Client: My target is an ABM domain-containing protein. Where does the nanobody sit on it?

Consultant: On a mostly helical surface and its neighboring loops. Every structure and outcome here is a computed prediction, and none is a laboratory measurement.

Client: The target sequence is: MAIGAFVTLTPKVGAAAELLERTVDVIADVRTEPGNLMSVTLRDPDQPEKIFLFEIYRDQAAIAAHKVAAHSVEKGPAVHALFGEPLHTAWFETVDWPEDPRS

The starting nanobody is: QVQLQESGGGLVQAGGSLRLSCAASAANFSRYDFGWYRQAPGKERAAAAAATSAGGTYAADSVKGRFTISRDNAKNTVYLQMNSLKPEDTAVYYCAALSYSPWFTGYWGQGTQVTVSS

A model of the two together, with the target as the first chain:
């Protein structure tokens, strides 16, 4: 059973473009994690300043690895500094998800 | 705000064991994720182990099977049990408190030296 995350990033006023750029950059690194099965950066045209992430992790151990990954330590503070609100994450269990969706 | 203090480092012979402790002063200790990082001379700081508040654990390949992270919510303390120590495990070990989100926004301890002699 894989674990899904839907993440909402809300930038400080005036920081949306920079937050998007930095988020796309760090998400490219997240995709290199063995336990990250999918990470997609999304925008909602009706909420143009917000940034959304759709992510699937293999299991809780993969989430633990993600939390301490070098790119999280290196790039995370700069991303976090642009938040206007605390990051929000909704967690899900997969029901029908291939073990390796990128294959 | 979280303050972290590592202890338990020292000199140990190869093949030996050591347990590091990280005392945390934090409201809602049970909601934090924790990590142990290490920095060997001339190397970048790298993760050795992590534990999420949801019970997930991680150990780097170089220490898998030898190091075990654990936590005691009653004592607000995180541990790293290090077994079968090797000279290449010589490093300063840092405890880190991590947010429960997927992004790292953490607090660091000051570090404790572990030296493994041959």
């Amino acid at each position: 059973m894989a674990i899904g995350a839907f993440v909402t990033l809300t930038p400080k006023v005036g920081a949306a473009a920079e937050l998007l750029e930095r988020t796309v950059d760090v998400i490219a690194d997240v995709r290199t994690e063995p336990g990250n099965l999918m990470s997609v950066t999304l925008r909602d045209p009706d909420q143009p300043e917000k940034i959304f992430l759709f992510e699937i992790y293999r299991d809780q151990a993969a989430i633990a690895a993600h939390k301490v990954a070098a790119h999280s330590v290196e790039k995370g503070p700069a991303v976090h500094a642009l938040f206007g609100e605390p990051l929000h994450t909704a967690w899900f269990e997969t029901v029908d998800w291939p073990e390796d969706p990128r294959s | 705000q979280v303050q972290l203090q590592e202890s338990g480092g020292g000199l140990v012979q190869a093949g030996g064991s050591l347990r590091l402790s990280c005392a945390a002063s934090a409201a809602n200790f049970s909601r934090y994720d924790f990590g142990w990082y290490r920095q060997a001379p001339g190397k970048e700081r790298a993760a050795a182990a992590a534990a999420t508040s949801a019970g997930g654990t991680y150990a780097a390949d170089s220490v898998k099977g030898r190091f075990t992270i654990s936590r005691d919510n009653a004592k607000n303390t995180v541990y790293l049990q290090m077994n079968s120590l090797k000279p290449e495990d010589t490093a300063v070990y840092y405890c880190a408190a991590l947010s429960y989100s997927p992004w790292f926004t953490g607090y660091w301890g000051q570090g404790t030296q572990v030296t493994v002699s041959s």

Consultant: Numbering runs sequentially along each chain, not by an antibody scheme. Binder Asp33 forms a salt bridge with target Lys67, while binder Tyr37, Ala47, Ala50 and Tyr58 surround target Val68.

Client: Round 1 makes the mutation W103P in CDR3. What happens?

Consultant: It is superior by the score and becomes the working design. Tryptophan lies against target Val26, Leu53, Val79 and Leu87, whereas proline has no lasting partner. The nanobody shifts, and its Tyr37 gains a hydrogen bond to the target's Val68 backbone. A smaller, stiffer residue may let the whole binder settle better.

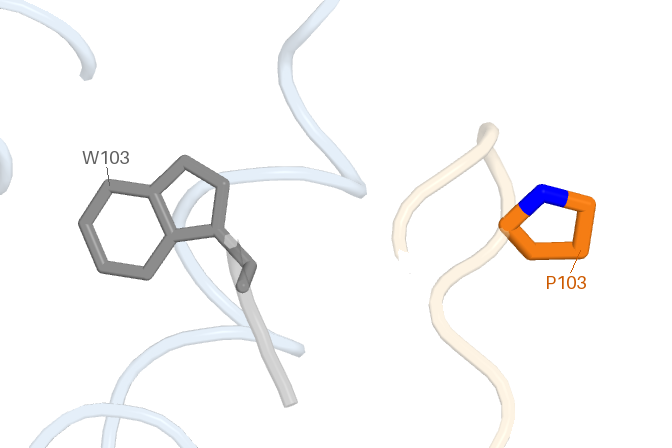
W103P, with the old binder laid onto the new pose, the old side chain gray and the new one orange; target residues, otherwise blue, are too distant to appear. These views use one predicted model apiece and draw its polar contacts as dashes; a bond that most other predictions lack is treated as absent in the text.

Client: Round 2 combines L98Q, S101G and F104Y in CDR3.

Consultant: That is far inferior by the score, with no reliable placement. Binder Leu98 normally touches target Val68, and Phe104 meets target Pro77 and His80. Added polarity may disturb this packing, but the mutations cannot be judged separately here.

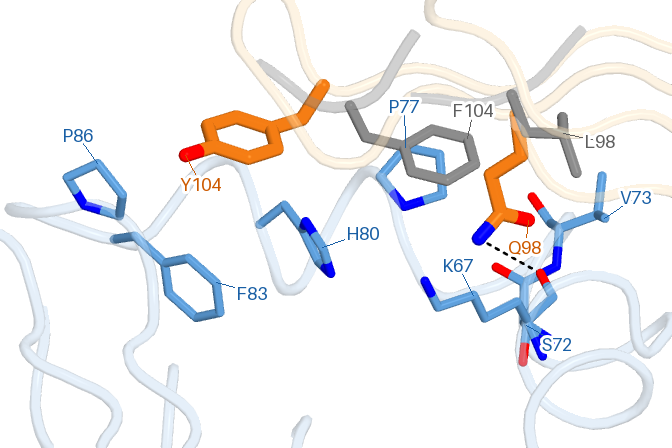
F104Y and L98Q, with target residues including Lys67, Pro77 and His80.

Client: What about A50V and Y58F, in CDR2, for round 3?

Consultant: By the score, the pair is much inferior, and its pose is uncertain. Both original residues contact target Ala64 and Val68. Valine may crowd that patch, or the tyrosine hydroxyl may matter.

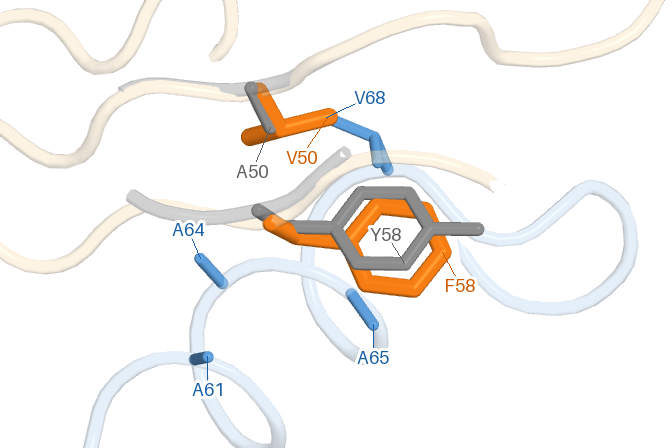
Y58F and A50V on the earlier pose, beside target Ala61, Ala64, Ala65 and Val68.

Client: Round 4 pairs G56A in CDR2 with Y100P in CDR3.

Consultant: It proves far inferior by the score, leaving no dependable pose. Binder Gly56 only grazes the target, but Tyr100 hydrogen-bonds to the target's Lys67 backbone and, through its own backbone, to target His80. Proline lacks both the aromatic ring and a backbone NH, which could undo this arrangement.

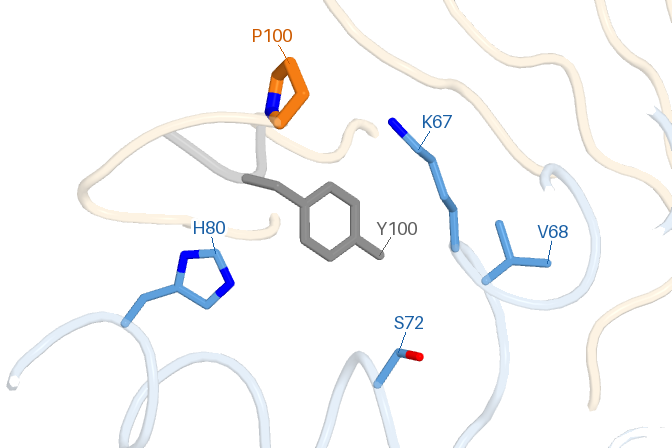
Y100P on the earlier pose, with target Lys67, Val68, Ser72 and His80.

Client: And round 5, with A54M and Y58W in CDR2?

Consultant: This variant is superior by the score, so both carry forward. Met54 reaches target Trp91, where alanine has no stable contact. Trp58 keeps tyrosine's contacts with target Ala64, Ala65 and Val68 and adds Ala61. Either larger side chain may help by covering more nonpolar surface.

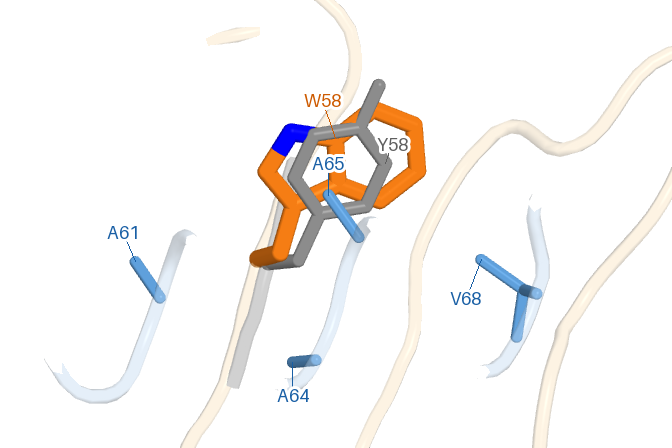
Y58W beside target Ala61, Ala64, Ala65 and Val68.

Client: Round 6 brings F34W and G35I in CDR1, plus P102S in CDR3.

Consultant: The result is greatly inferior by the score. Trp34 has no steady partner. Ile35 presses on target Val68, while binder Tyr37 loses its packing and hydrogen bond there, suggesting displacement. Ser102 also gives up proline's contacts with target Phe83 and Pro86.

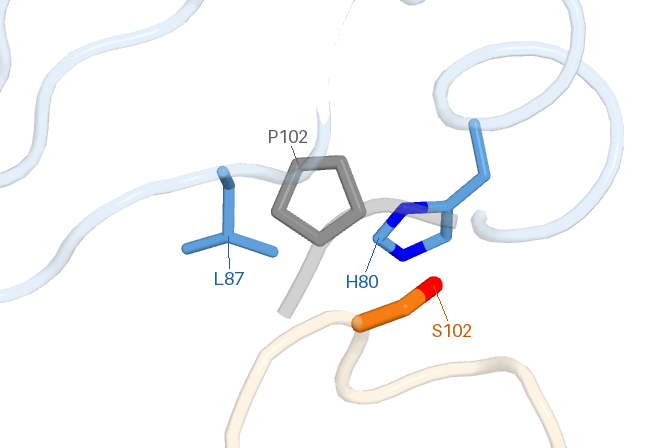
P102S near target His80 and Leu87, with the old binder laid onto the new pose.

Client: How do G35Y in CDR1 and T57F in CDR2 fare in round 7?

Consultant: They are far inferior by the score, and no pose is convincing. Gly35 lightly touches target Val68, and Thr57 skims target Ala61 and Ala64. There may be too little room for aromatic rings.

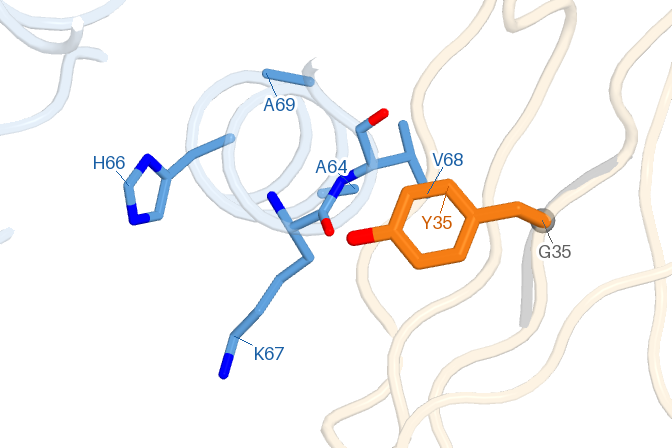
G35Y on the earlier pose, with target residues including Ala64, Lys67 and Val68.

Client: Round 8 tries F34W with Y100F.

Consultant: By the score, it is markedly inferior. Trp34 loses phenylalanine's faint contact with target Val68. Phe100 merely brushes target Lys67, without tyrosine's hydrogen bonds to that residue and His80. The missing hydroxyl is a plausible cause, though Trp34 could also contribute.

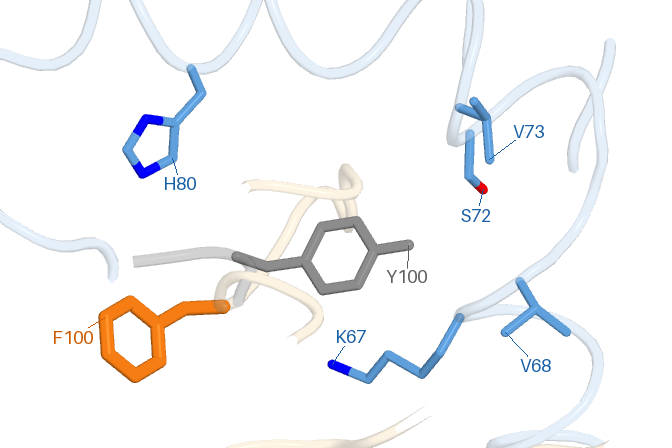
Y100F among target Lys67, Val68, Ser72, Val73 and His80.

Client: Round 9 changes each CDR, with D33N, T52I and F104Y.

Consultant: This set is far inferior by the score and cannot be placed with confidence. Neutral asparagine cannot preserve the salt bridge to target Lys67. That seems costly, but Thr52 against target Ala64 and Phe104 against target Gly76, Pro77 and His80 change too.

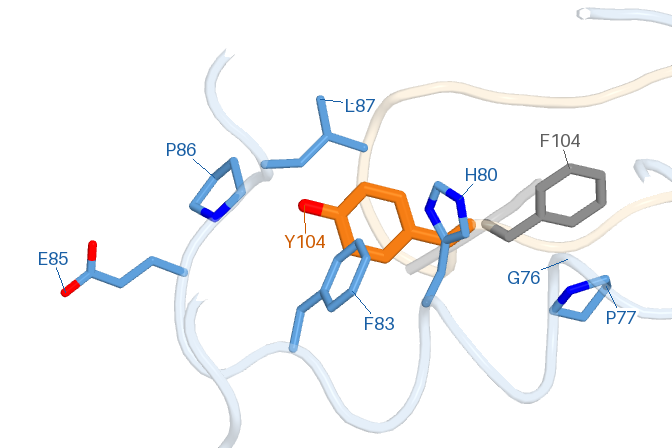
F104Y, with target residues including Gly76, Pro77, His80 and Phe83.

Client: What does L98Q do alone, in round 10?

Consultant: It makes the design far inferior by the score. Leucine rests on target Val68 and Val73, while glutamine holds no steady contact. Binder Tyr100 also rearranges its hydrogen bonds. A polar amide seems poorly suited to these valines, which may partly explain round 2.

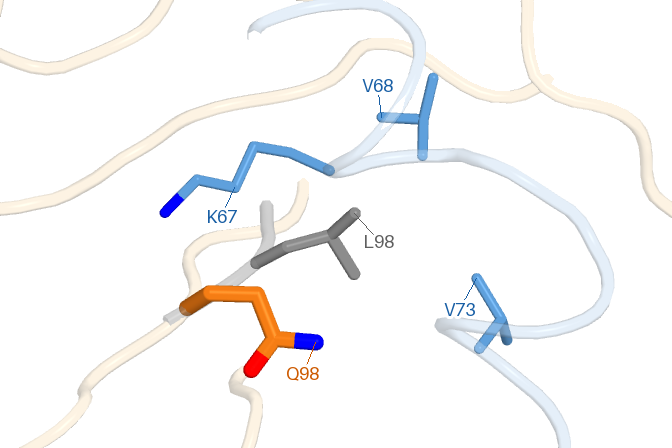
L98Q near target Lys67, Val68 and Val73.

Client: Round 11 has M54Q, L98I and F104H.

Consultant: Together they are much inferior by the score. Gln54 scarcely reaches target Trp91, and Ile98 leaves the two valines for target Lys67. His104 hydrogen-bonds to target His80 but loses Gly76 and Pro77. The new bond apparently cannot offset the lost packing.

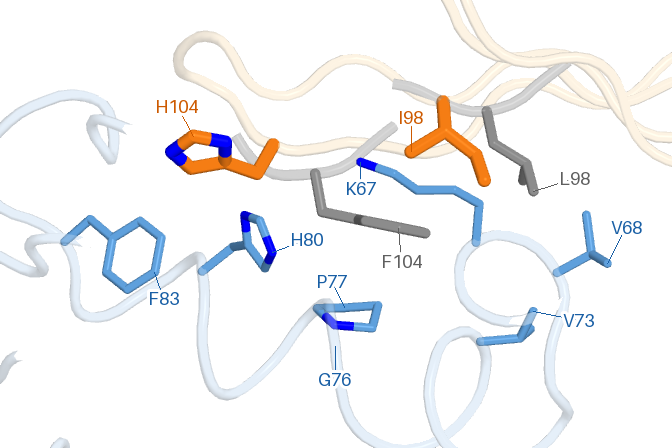
F104H and L98I, with target residues including Lys67, Val68, Val73 and His80.

Client: And T57M with L98I in round 12?

Consultant: That is inferior by the score, though less severely. Met57 remains as peripheral as threonine. Ile98 loses target Val68 and Val73, and binder Tyr100 loses its hydrogen bonds. Isoleucine branches nearer the backbone than leucine, so shape may matter as well as hydrophobicity.

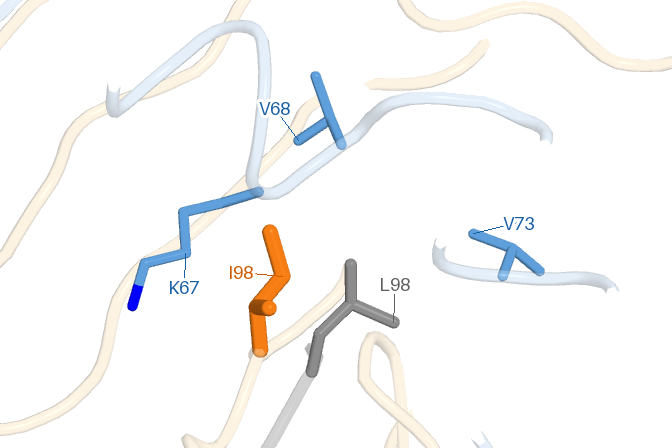
L98I beside target Lys67, Val68 and Val73.

Client: Round 13 makes D33G and G35A in CDR1.

Consultant: The variant is far inferior by the score, with no trustworthy pose. Gly33 removes the charge that pairs with target Lys67, and Ala35 adds bulk near target Val68. Either could be responsible.

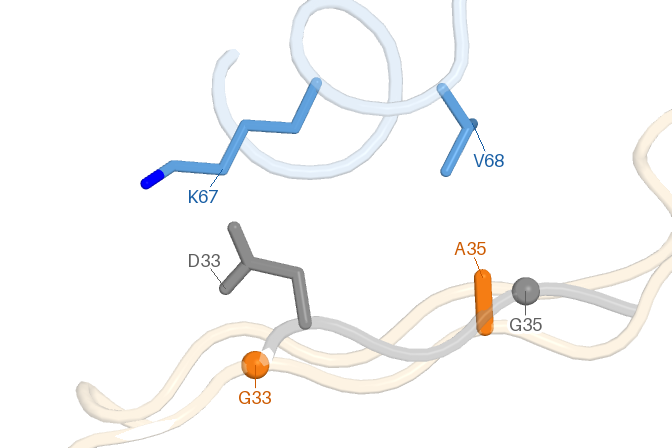
D33G and G35A with target Lys67 and Val68.

Client: What comes of F104Y and G106Q, in CDR3, in round 14?

Consultant: They are superior by the score and join the working design. Tyr104 keeps target His80, trades Gly76 and Pro77 for Phe83, and hydrogen-bonds to the target's Leu87 backbone. Unlike glycine, Gln106 touches target Val73 and bonds to its backbone. These bonds may outweigh the one lost between binder Tyr100 and target His80, but neither mutation earns the credit alone.

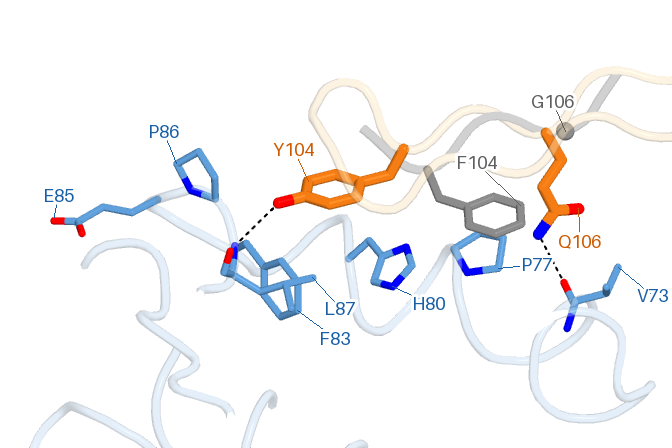
F104Y and G106Q, with target residues including Val73, His80, Phe83 and Leu87.

Client: Round 15 is G56L alone.

Consultant: By the score, it is far inferior. Leucine makes fuller contact with target Gln60 than glycine does, but binder Ala50 and Trp58 both lose target Ala64. The bulk, or the loss of glycine's flexibility, probably unsettles CDR2.

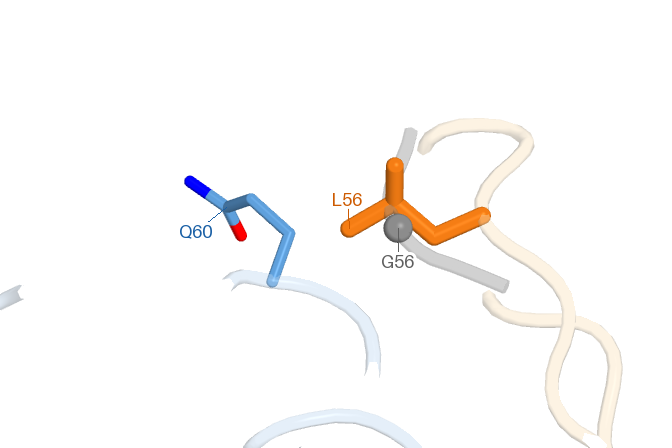
G56L next to target Gln60.

Client: Round 16 combines A50L, L98I and Y104H.

Consultant: It comes out greatly inferior by the score, with its placement unresolved. Leu50 may overfill alanine's space at target Ala64 and Val68. Ile98 reshapes another Val68 contact, and His104 may not reach the target's Leu87 backbone as tyrosine does.

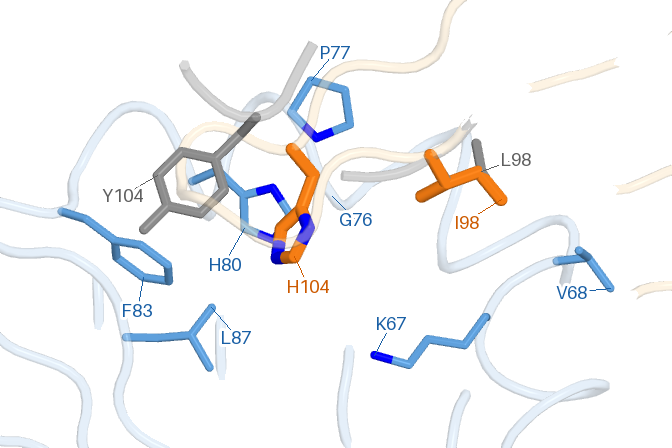
Y104H and L98I on the earlier pose, with target residues including Val68, His80 and Leu87.

Client: How about S101G, P102A and T105M, in CDR3, for round 17?

Consultant: The trio is superior by the score and is kept. Where Ser101 and Thr105 have no steady partners, Gly101 makes a backbone-to-backbone hydrogen bond with target Leu87 and Met105 lies against target Lys67. Ala102 contacts target His80 in place of proline's partner, Pro86. The pose shifts, so binder Leu98 leaves target Val68 and binder Tyr100 leaves target Lys67. A more flexible loop may permit this fit, though the individual contributions are unknown.

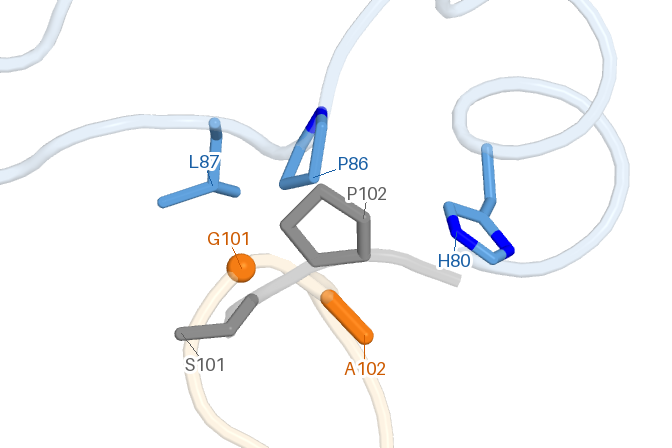
P102A and S101G near target His80, Pro86 and Leu87, with the old binder laid onto the new pose.

Client: Which design is best overall?

Consultant: The one carrying W103P, A54M, Y58W, F104Y, G106Q, S101G, P102A and T105M. It is far superior to the start by the score, and its interface is confidently predicted.

Its sequence is: QVQLQESGGGLVQAGGSLRLSCAASAANFSRYDFGWYRQAPGKERAAAAAATSMGGTWAADSVKGRFTISRDNAKNTVYLQMNSLKPEDTAVYYCAALSYGAPYMQYWGQGTQVTVSS

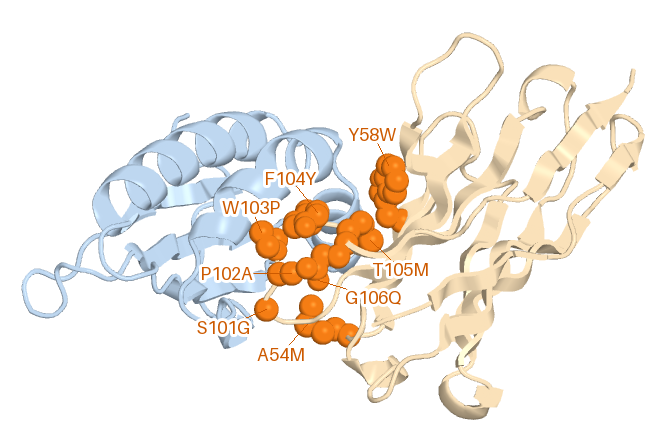
The final complex, with the target pale blue, the binder pale orange and side chains that differ from the start as orange spheres.

Client: So what does this target want from a binder?

Consultant: The predictions favor nonpolar cover around target Ala64 and Val68, from small binder residues at 47 and 50 and aromatic Tyr37 and Trp58, with Met54 extending to target Ile63 and Trp91. At target Lys67, they favor the binder's acidic Asp33, with Leu98 and Met105 packed alongside. Around target His80, they favor compact Ala102 and Pro103 plus aromatic Tyr104, while Gly101 bonds to the target's Leu87 backbone.

They argue against glutamine at binder position 98 and leucine at 56. With less certainty, because these mutations come in combinations, they also discourage removing the charge at 33, enlarging 34, 35 or 50, and placing isoleucine at 98 or histidine at 104. In these models, a new contact is worth judging by what it displaces elsewhere.